# Side-chain edits at a nanobody interface with a TerB family protein

A helical tyrosine of the target, touched by both CDR1 and CDR3 of the starting nanobody, marked the site examined here. The target was a TerB family tellurite resistance protein from a Sphingobacteriaceae bacterium. All structures, and all gains, losses and unchanged outcomes, were computed rather than measured.

Target sequence: MFRKDYLQRQFEEFGKVLATILGFKKSGDMQSFENEIEKAVKTFTALELDALLKMDLESFEKMVKHNETLRPDQIKILADLFYERSFVFDKQEQAEDMKDMLSRAYFLYKRYTQELTANEFNLEVNYRLQMITEIIHQPNLQ

Starting nanobody: QVQLQESGGGLVQAGGSLRLSCAASGSLFDVIGDGWYRQAPGKQREFVAISLDGYTFYAGSVKGRFTISRDNAKNTVYLQMNSLEPEDTAVYYCNVFANNKLYWGQGTQVTVSA

Modelled complex:
């Protein structure tokens, strides 16, 4: 059994799930959006979204940095889900919730890039890391 | 081959307005994000405005005065700058992440006189 074939199937399955999630976000069906994110976290990582969200940011960062059980593909999937979830907090009164969720995505994306070899450089992930840095370092998020 | 070209810069009095344009010379598809940055003499380049997956964000110093927008039909991103202040004087750069690549413009000078 080739690891590459397993990873390719995981990315293809997640691609379909992500498209469904984005469709719910675009249509404004936020209940289905949240339900599909929760389901995707459990399906692809065996983790519980509620448990992850209950961790404070410092504990979450330490968990991401020291985790030895998640594969790089699972780290990327979780990062993508947190990234997409962060934009539901785009109103001014929810700016701290958005920054918190983006910071979680940032830690996961950063860990993911550290797991990549030179031949696995991901331009979109690096762009997201740069953009998240610009957003979360603003004193007043707009 | 995509190249970005900024235009619309120049000299303006404090309180005035300018609209910067950033036009792409080639085909852009799968646009993920657009950004405007600026660099004043002797300072590091700083974030001004970004649009990321349809969500917009602004530096605190330009909040409420500047607006980023995109016209996909023209492959052009804009920065509307109102209530300009001398502290807005800088070279303004655009970038676009599209076609799974990050493209940068060459910059356009904006000078705001007292």

Numbering is sequential along each chain and follows no antibody scheme. The tyrosine, target Y127, lay against binder I32, F97 and L102. Binder I50, L52 and F57 in CDR2 covered a largely nonpolar surface that included target F87, M98, M131 and I135. Each round edited the reference, meaning the best nanobody so far, and was compared with it.

## CDR1 and CDR3 around target Y127

Round 1 changed I to E at position 32, and the variant outperformed the starting design in silico. The isoleucine had rested on target Y127. The glutamate kept that contact and formed a salt bridge with target R128, which probably outweighed its approach to the like-charged E124. Elsewhere, binder T56 gained hydrogen bonds to target K91, while CDR2 lost contacts with target Y83 and D90. This variant became the reference.

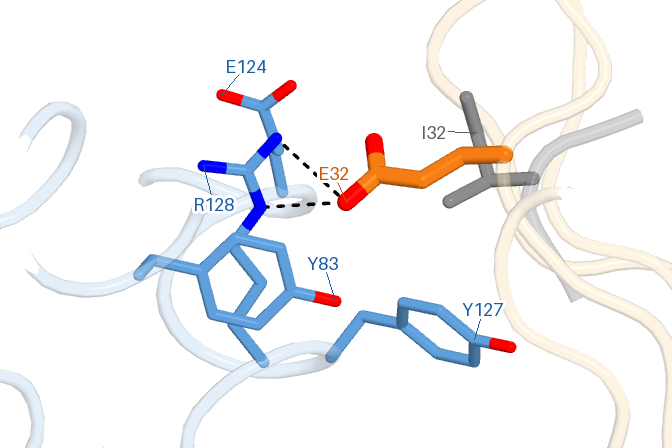
I to E at position 32, with the old side chain in gray, the new one in orange and target Y83, E124, Y127 and R128 in blue. Dashes in these pictures mark polar contacts in a single prediction; a bond that most other predictions lack is treated as absent in the text.

Round 2 combined E to Y at position 32 with F to L at position 97 and was strongly disfavored by the calculation. No reliable complex was obtained. The edits removed both the charge paired with target R128 and the ring lying against target L123, E124 and Y127, and either loss could have mattered.

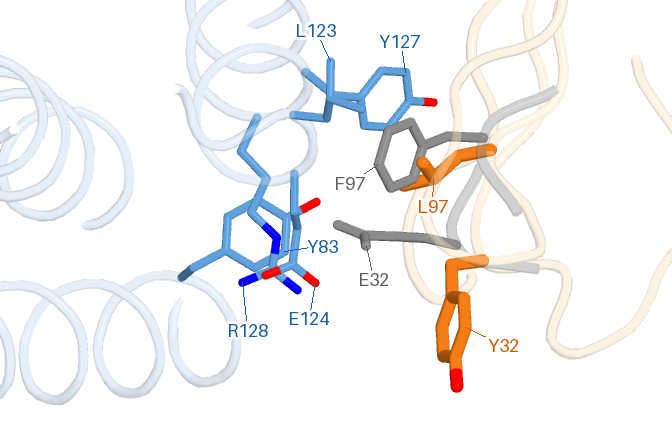
E to Y at position 32 and F to L at position 97, laid onto the reference pose near target L123, E124, Y127 and R128.

## CDR2 and the neighboring loops

Round 3 introduced D to M at position 34, L to F at position 52 and Y to N at position 58. By the model, this variant was far less likely to bind. In the reference, binder D34 grazed target Y127, binder L52 met target F87, Y127 and M131, and binder Y58 met target Q142. The variant's placement was too uncertain to show what replaced those contacts.

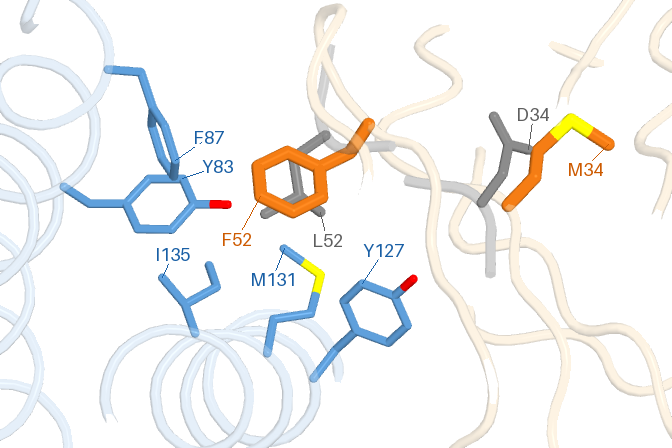
L to F at position 52 and D to M at position 34, with target F87, Y127 and M131.

In round 4, F to Y at position 57 and F to Y at position 97 together underperformed badly in silico. The new contacts could not be established. Binder F57 had sat among target F87, K91, M98, I135 and L141, a mostly nonpolar setting where an added hydroxyl might be costly to bury, although the edits were not separated.

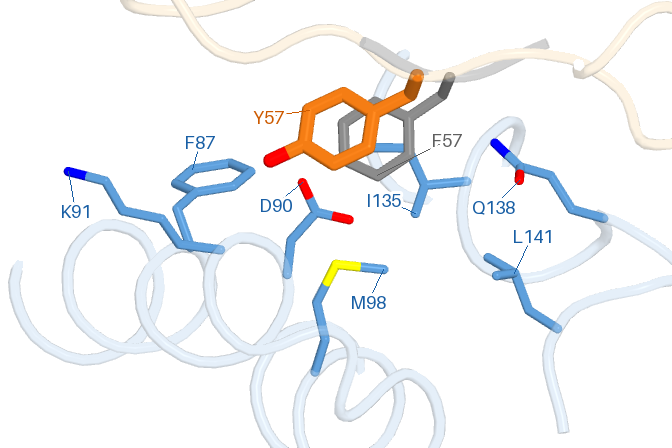
F to Y at position 57, with target F87, K91, M98, I135 and L141.

Round 5 made three edits, L to A at position 52, Y to T at position 55 and F to Y at position 97, which the calculation heavily disfavored. No dependable pose emerged. Binder L52 and Y55 had both touched target F87, with Y55 also hydrogen bonding to its backbone, so shortening both may have uncovered that ring.

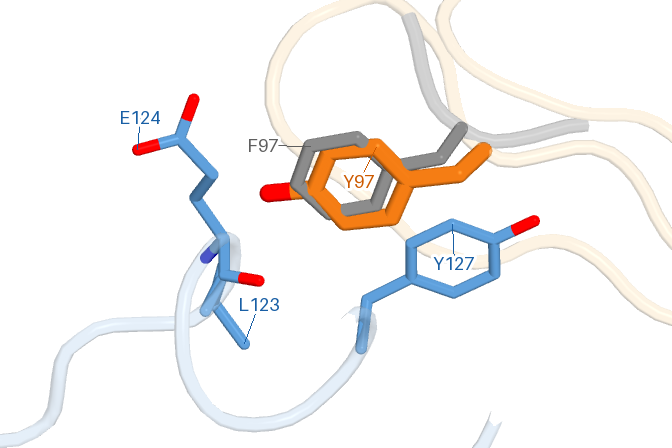
F to Y at position 97, with target L123, E124 and Y127.

Round 6 changed only F to V at position 57 and left the nanobody much less likely to bind, by the model. Valine retained target I135 but no longer reached F87, K91, M98 or L141. Hydrogen bonds from binder T56 to target K91 and from binder G60 to target Q138 also disappeared. The small, branched side chain apparently could not span the surface that the ring had covered.

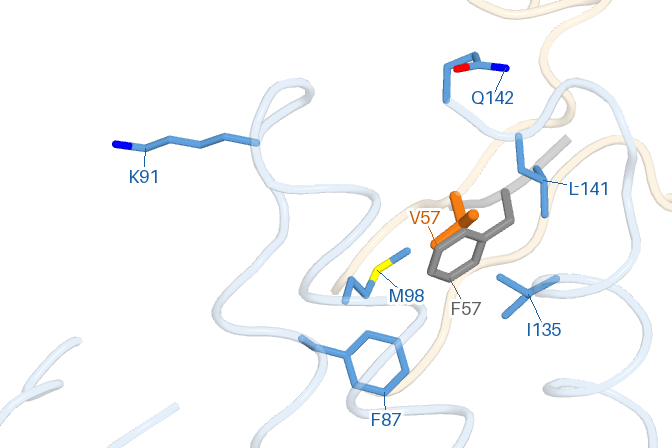
F to V at position 57, with target F87, K91, M98, I135 and L141.

## The Y127 helix and the adjoining nonpolar surface

In round 7, L to W at position 102 was strongly disfavored by the calculation. The leucine had leaned on target Y127. The much larger indole may not have fitted there, but the model gave no trustworthy arrangement in which to check this.

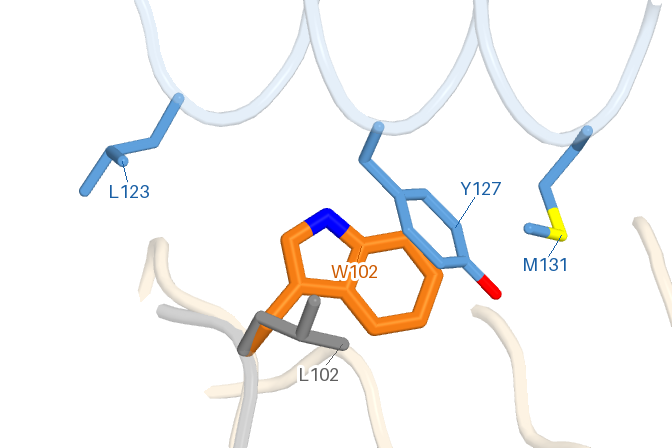
L to W at position 102, laid onto the reference pose beside target L123, Y127 and M131.

Round 8 joined G to S at position 33, Y to L at position 58 and F to Y at position 97, and it underperformed in silico by a wide margin. Binder G33 had just brushed target Y127, where even a small side chain might crowd the interface. With the complex unresolved, no single edit could be held responsible.

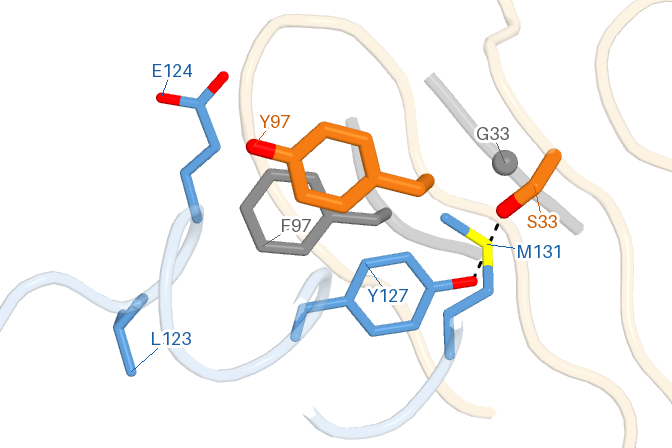
F to Y at position 97 and G to S at position 33, with target L123, E124, Y127 and M131.

Round 9 paired L to S at position 52 with Y to F at position 58 and performed about as well as the reference in silico. Serine kept target M131 but lost F87 and Y127, while binder F58 still met target Q142. Binder D53 gained contact with target F87 and a salt bridge to target K25, possibly compensating, although it also neared the like-charged target E84. Neither edit was carried forward.

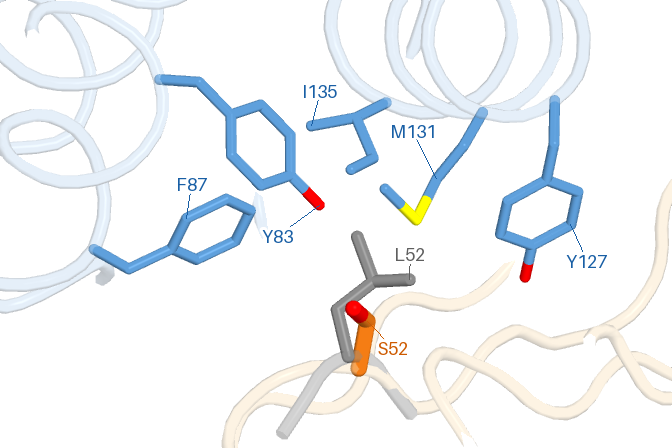
L to S at position 52, with target F87, Y127 and M131.

Round 10 comprised I to V at position 50, Y to V at position 58 and F to W at position 97, and was far less likely to bind, by the model. Binder V50 kept target M131 but lost I135, and binder V58 traded target Q142 for a marginal touch on Q138. The tryptophan kept the phenylalanine's partners, but binder E32 no longer lay against target E124 and Y127. Thinner packing at several positions was a plausible cause.

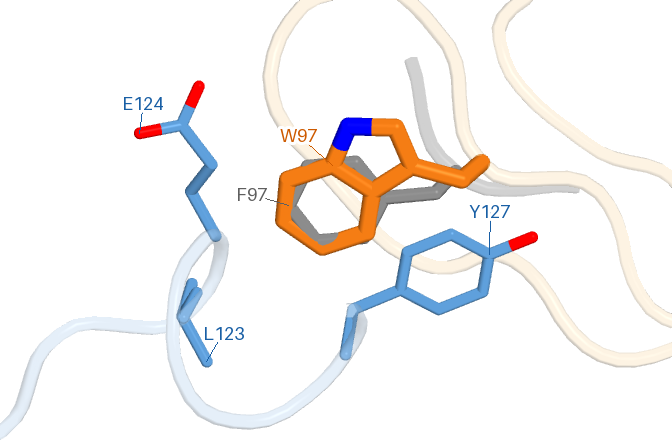
F to W at position 97, with target L123, E124 and Y127.

Round 11 isolated F to Y at position 97, which underperformed the reference in silico. Tyrosine preserved the contacts with target L123, E124 and Y127 and added a hydrogen bond to the E124 backbone. Binder E32 lost its packing against target E124, and binder D53 approached target K25, E84 and F87. These mixed changes did not clearly explain the decline.

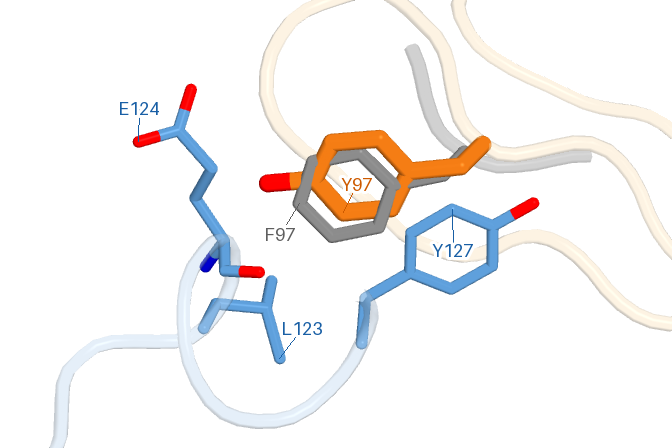
F to Y at position 97, beside target L123, E124 and Y127.

Round 12 brought together L to Y at position 52, F to T at position 57 and L to I at position 102. The calculation strongly disfavored the set and could not place the nanobody with confidence. Losing the ring that reached target M98 and L141 echoed round 6, though the other edits may also have contributed.

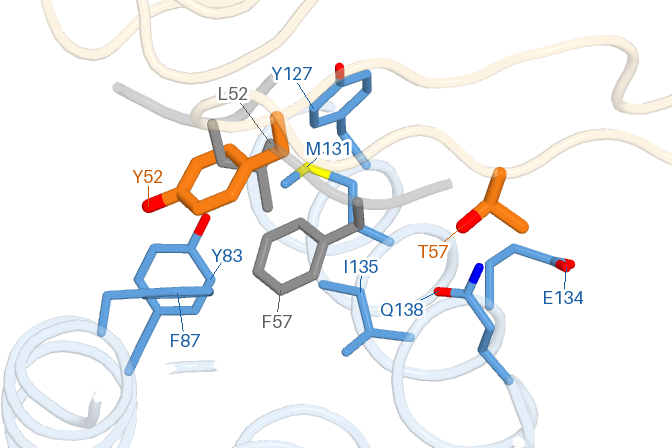
L to Y at position 52 and F to T at position 57, with target Y83, F87, M131 and I135.

In round 13, L to F at position 52 alone greatly underperformed in silico. The ring kept target F87 and M131 but exchanged Y127 for Y83, and binder D53 moved near the like-charged target E84. Since serine had been tolerated in round 9, alongside another edit, bulk or shape seemed a likelier problem than the lost Y127 contact.

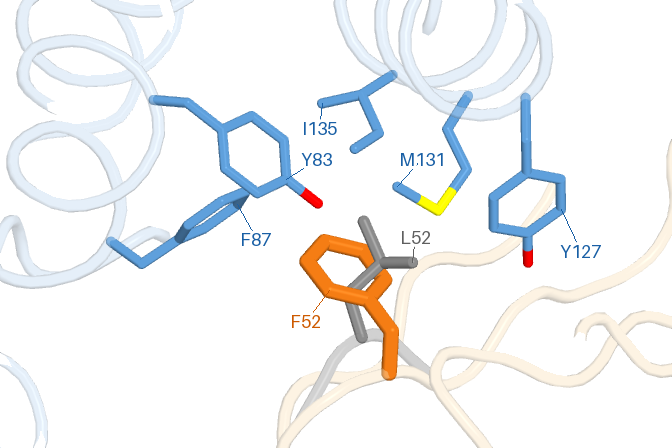
L to F at position 52, with target Y83, F87, Y127 and M131.

## The CDR2 face and its margins

Round 14 combined I to F at position 50 with D to R at position 53 and was favored by the calculation. Binder F50 kept target M131 and I135 and extended to E134. Whereas the aspartate had no steady partner, binder R53 formed a salt bridge with target E84 and lay against F87, despite nearing the like-charged R128. Binder E32 also gained a hydrogen bond to target Y83. Broader packing, better charge pairing or both may have helped, and both edits entered the reference.

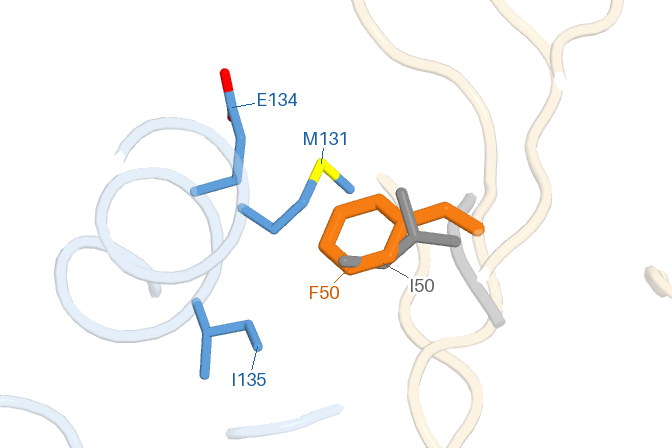
I to F at position 50, with target M131, E134 and I135.

Round 15 introduced F to S at position 29, T to Q at position 56 and F to Y at position 97, making the nanobody more likely to bind, by the model. Position 29 had no steady target contact before or after. Binder Q56 kept the backbone hydrogen bond to target K91, and binder Y97 retained target L123 and Y127 but not E124. Elsewhere, binder F57 picked up target M98 and binder K63 reached target N140. The edited residues' own contacts did not explain the gain, and Y97 alone had been disfavored in an earlier background. All three edits were carried forward.

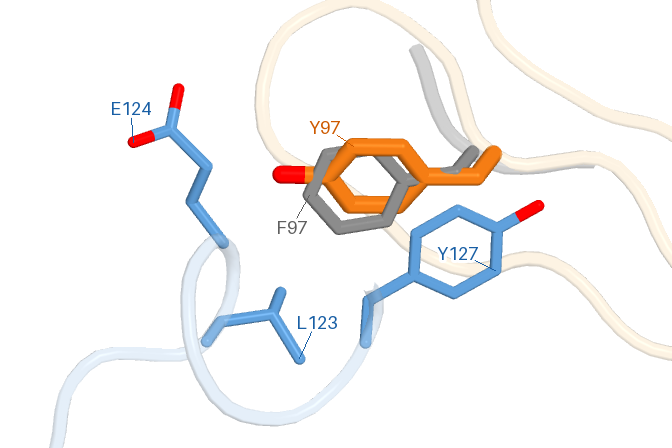
F to Y at position 97, near target L123, E124 and Y127.

In round 16, G to Q at position 33, F to Y at position 57 and Y to W at position 58 were together heavily disfavored by the calculation. The original residues had lain near target Y127, M98 and Q142, respectively. Every edit added bulk, so crowding was possible, but no credible structure was available to confirm it.

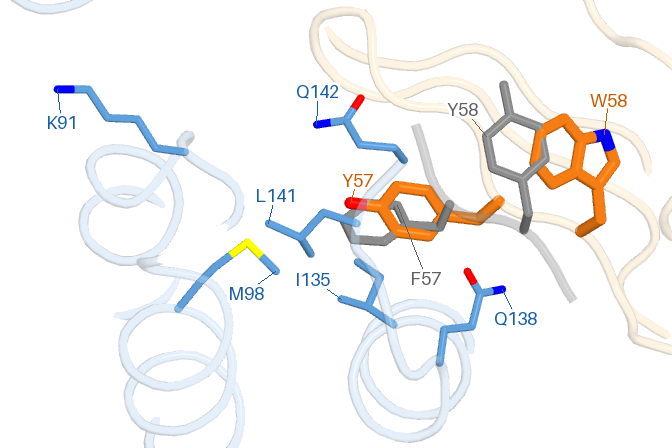
F to Y at position 57 and Y to W at position 58, with target M98, I135, Q138, L141 and Q142.

Round 17 changed F to S at position 57 and L to F at position 102, and the variant sharply underperformed in silico. Its orientation on the target remained uncertain. Serine probably could not cover target K91, M98, I135 and L141 as the ring had, and a larger residue beside target Y127 may have added strain.

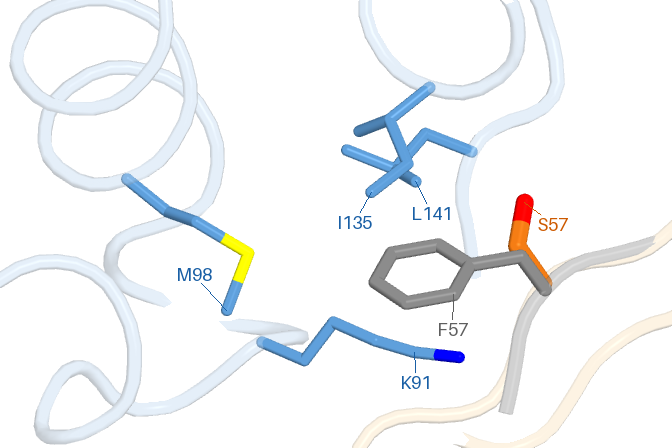
F to S at position 57, laid onto the reference pose with target K91, M98, I135 and L141.

## The interface as a whole

The best design came from round 15 and far outperformed the starting nanobody in silico, with a confidently predicted interface. It carried S29, E32, F50, R53, Q56 and Y97.

Final nanobody: QVQLQESGGGLVQAGGSLRLSCAASGSLSDVEGDGWYRQAPGKQREFVAFSLRGYQFYAGSVKGRFTISRDNAKNTVYLQMNSLEPEDTAVYYCNVYANNKLYWGQGTQVTVSA

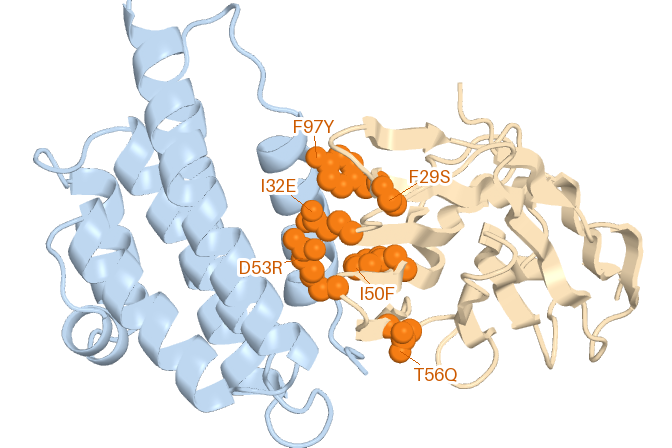
The final complex, with the target in pale blue, the binder in pale orange and side chains that differ from the start as orange spheres.

The predictions favored a nonpolar center flanked by complementary charges. Binder F57 covered target M98, I135 and L141, binder F50 and L52 lay over target M131, and binder L102 and a ring at position 97 met target Y127. At the edges, an acid at position 32 paired with target R128 and a base at position 53 with target E84, although R53 was favored only in a joint test with F50. The choice between F and Y at position 97 appeared to depend on the accompanying edits.

The clearest edits to avoid, each disfavored alone, were shrinking binder F57 to valine and replacing L52 with phenylalanine or L102 with tryptophan. Every variant that replaced F57 or L102 was predicted to be much less likely to bind, so the calculations favored keeping both.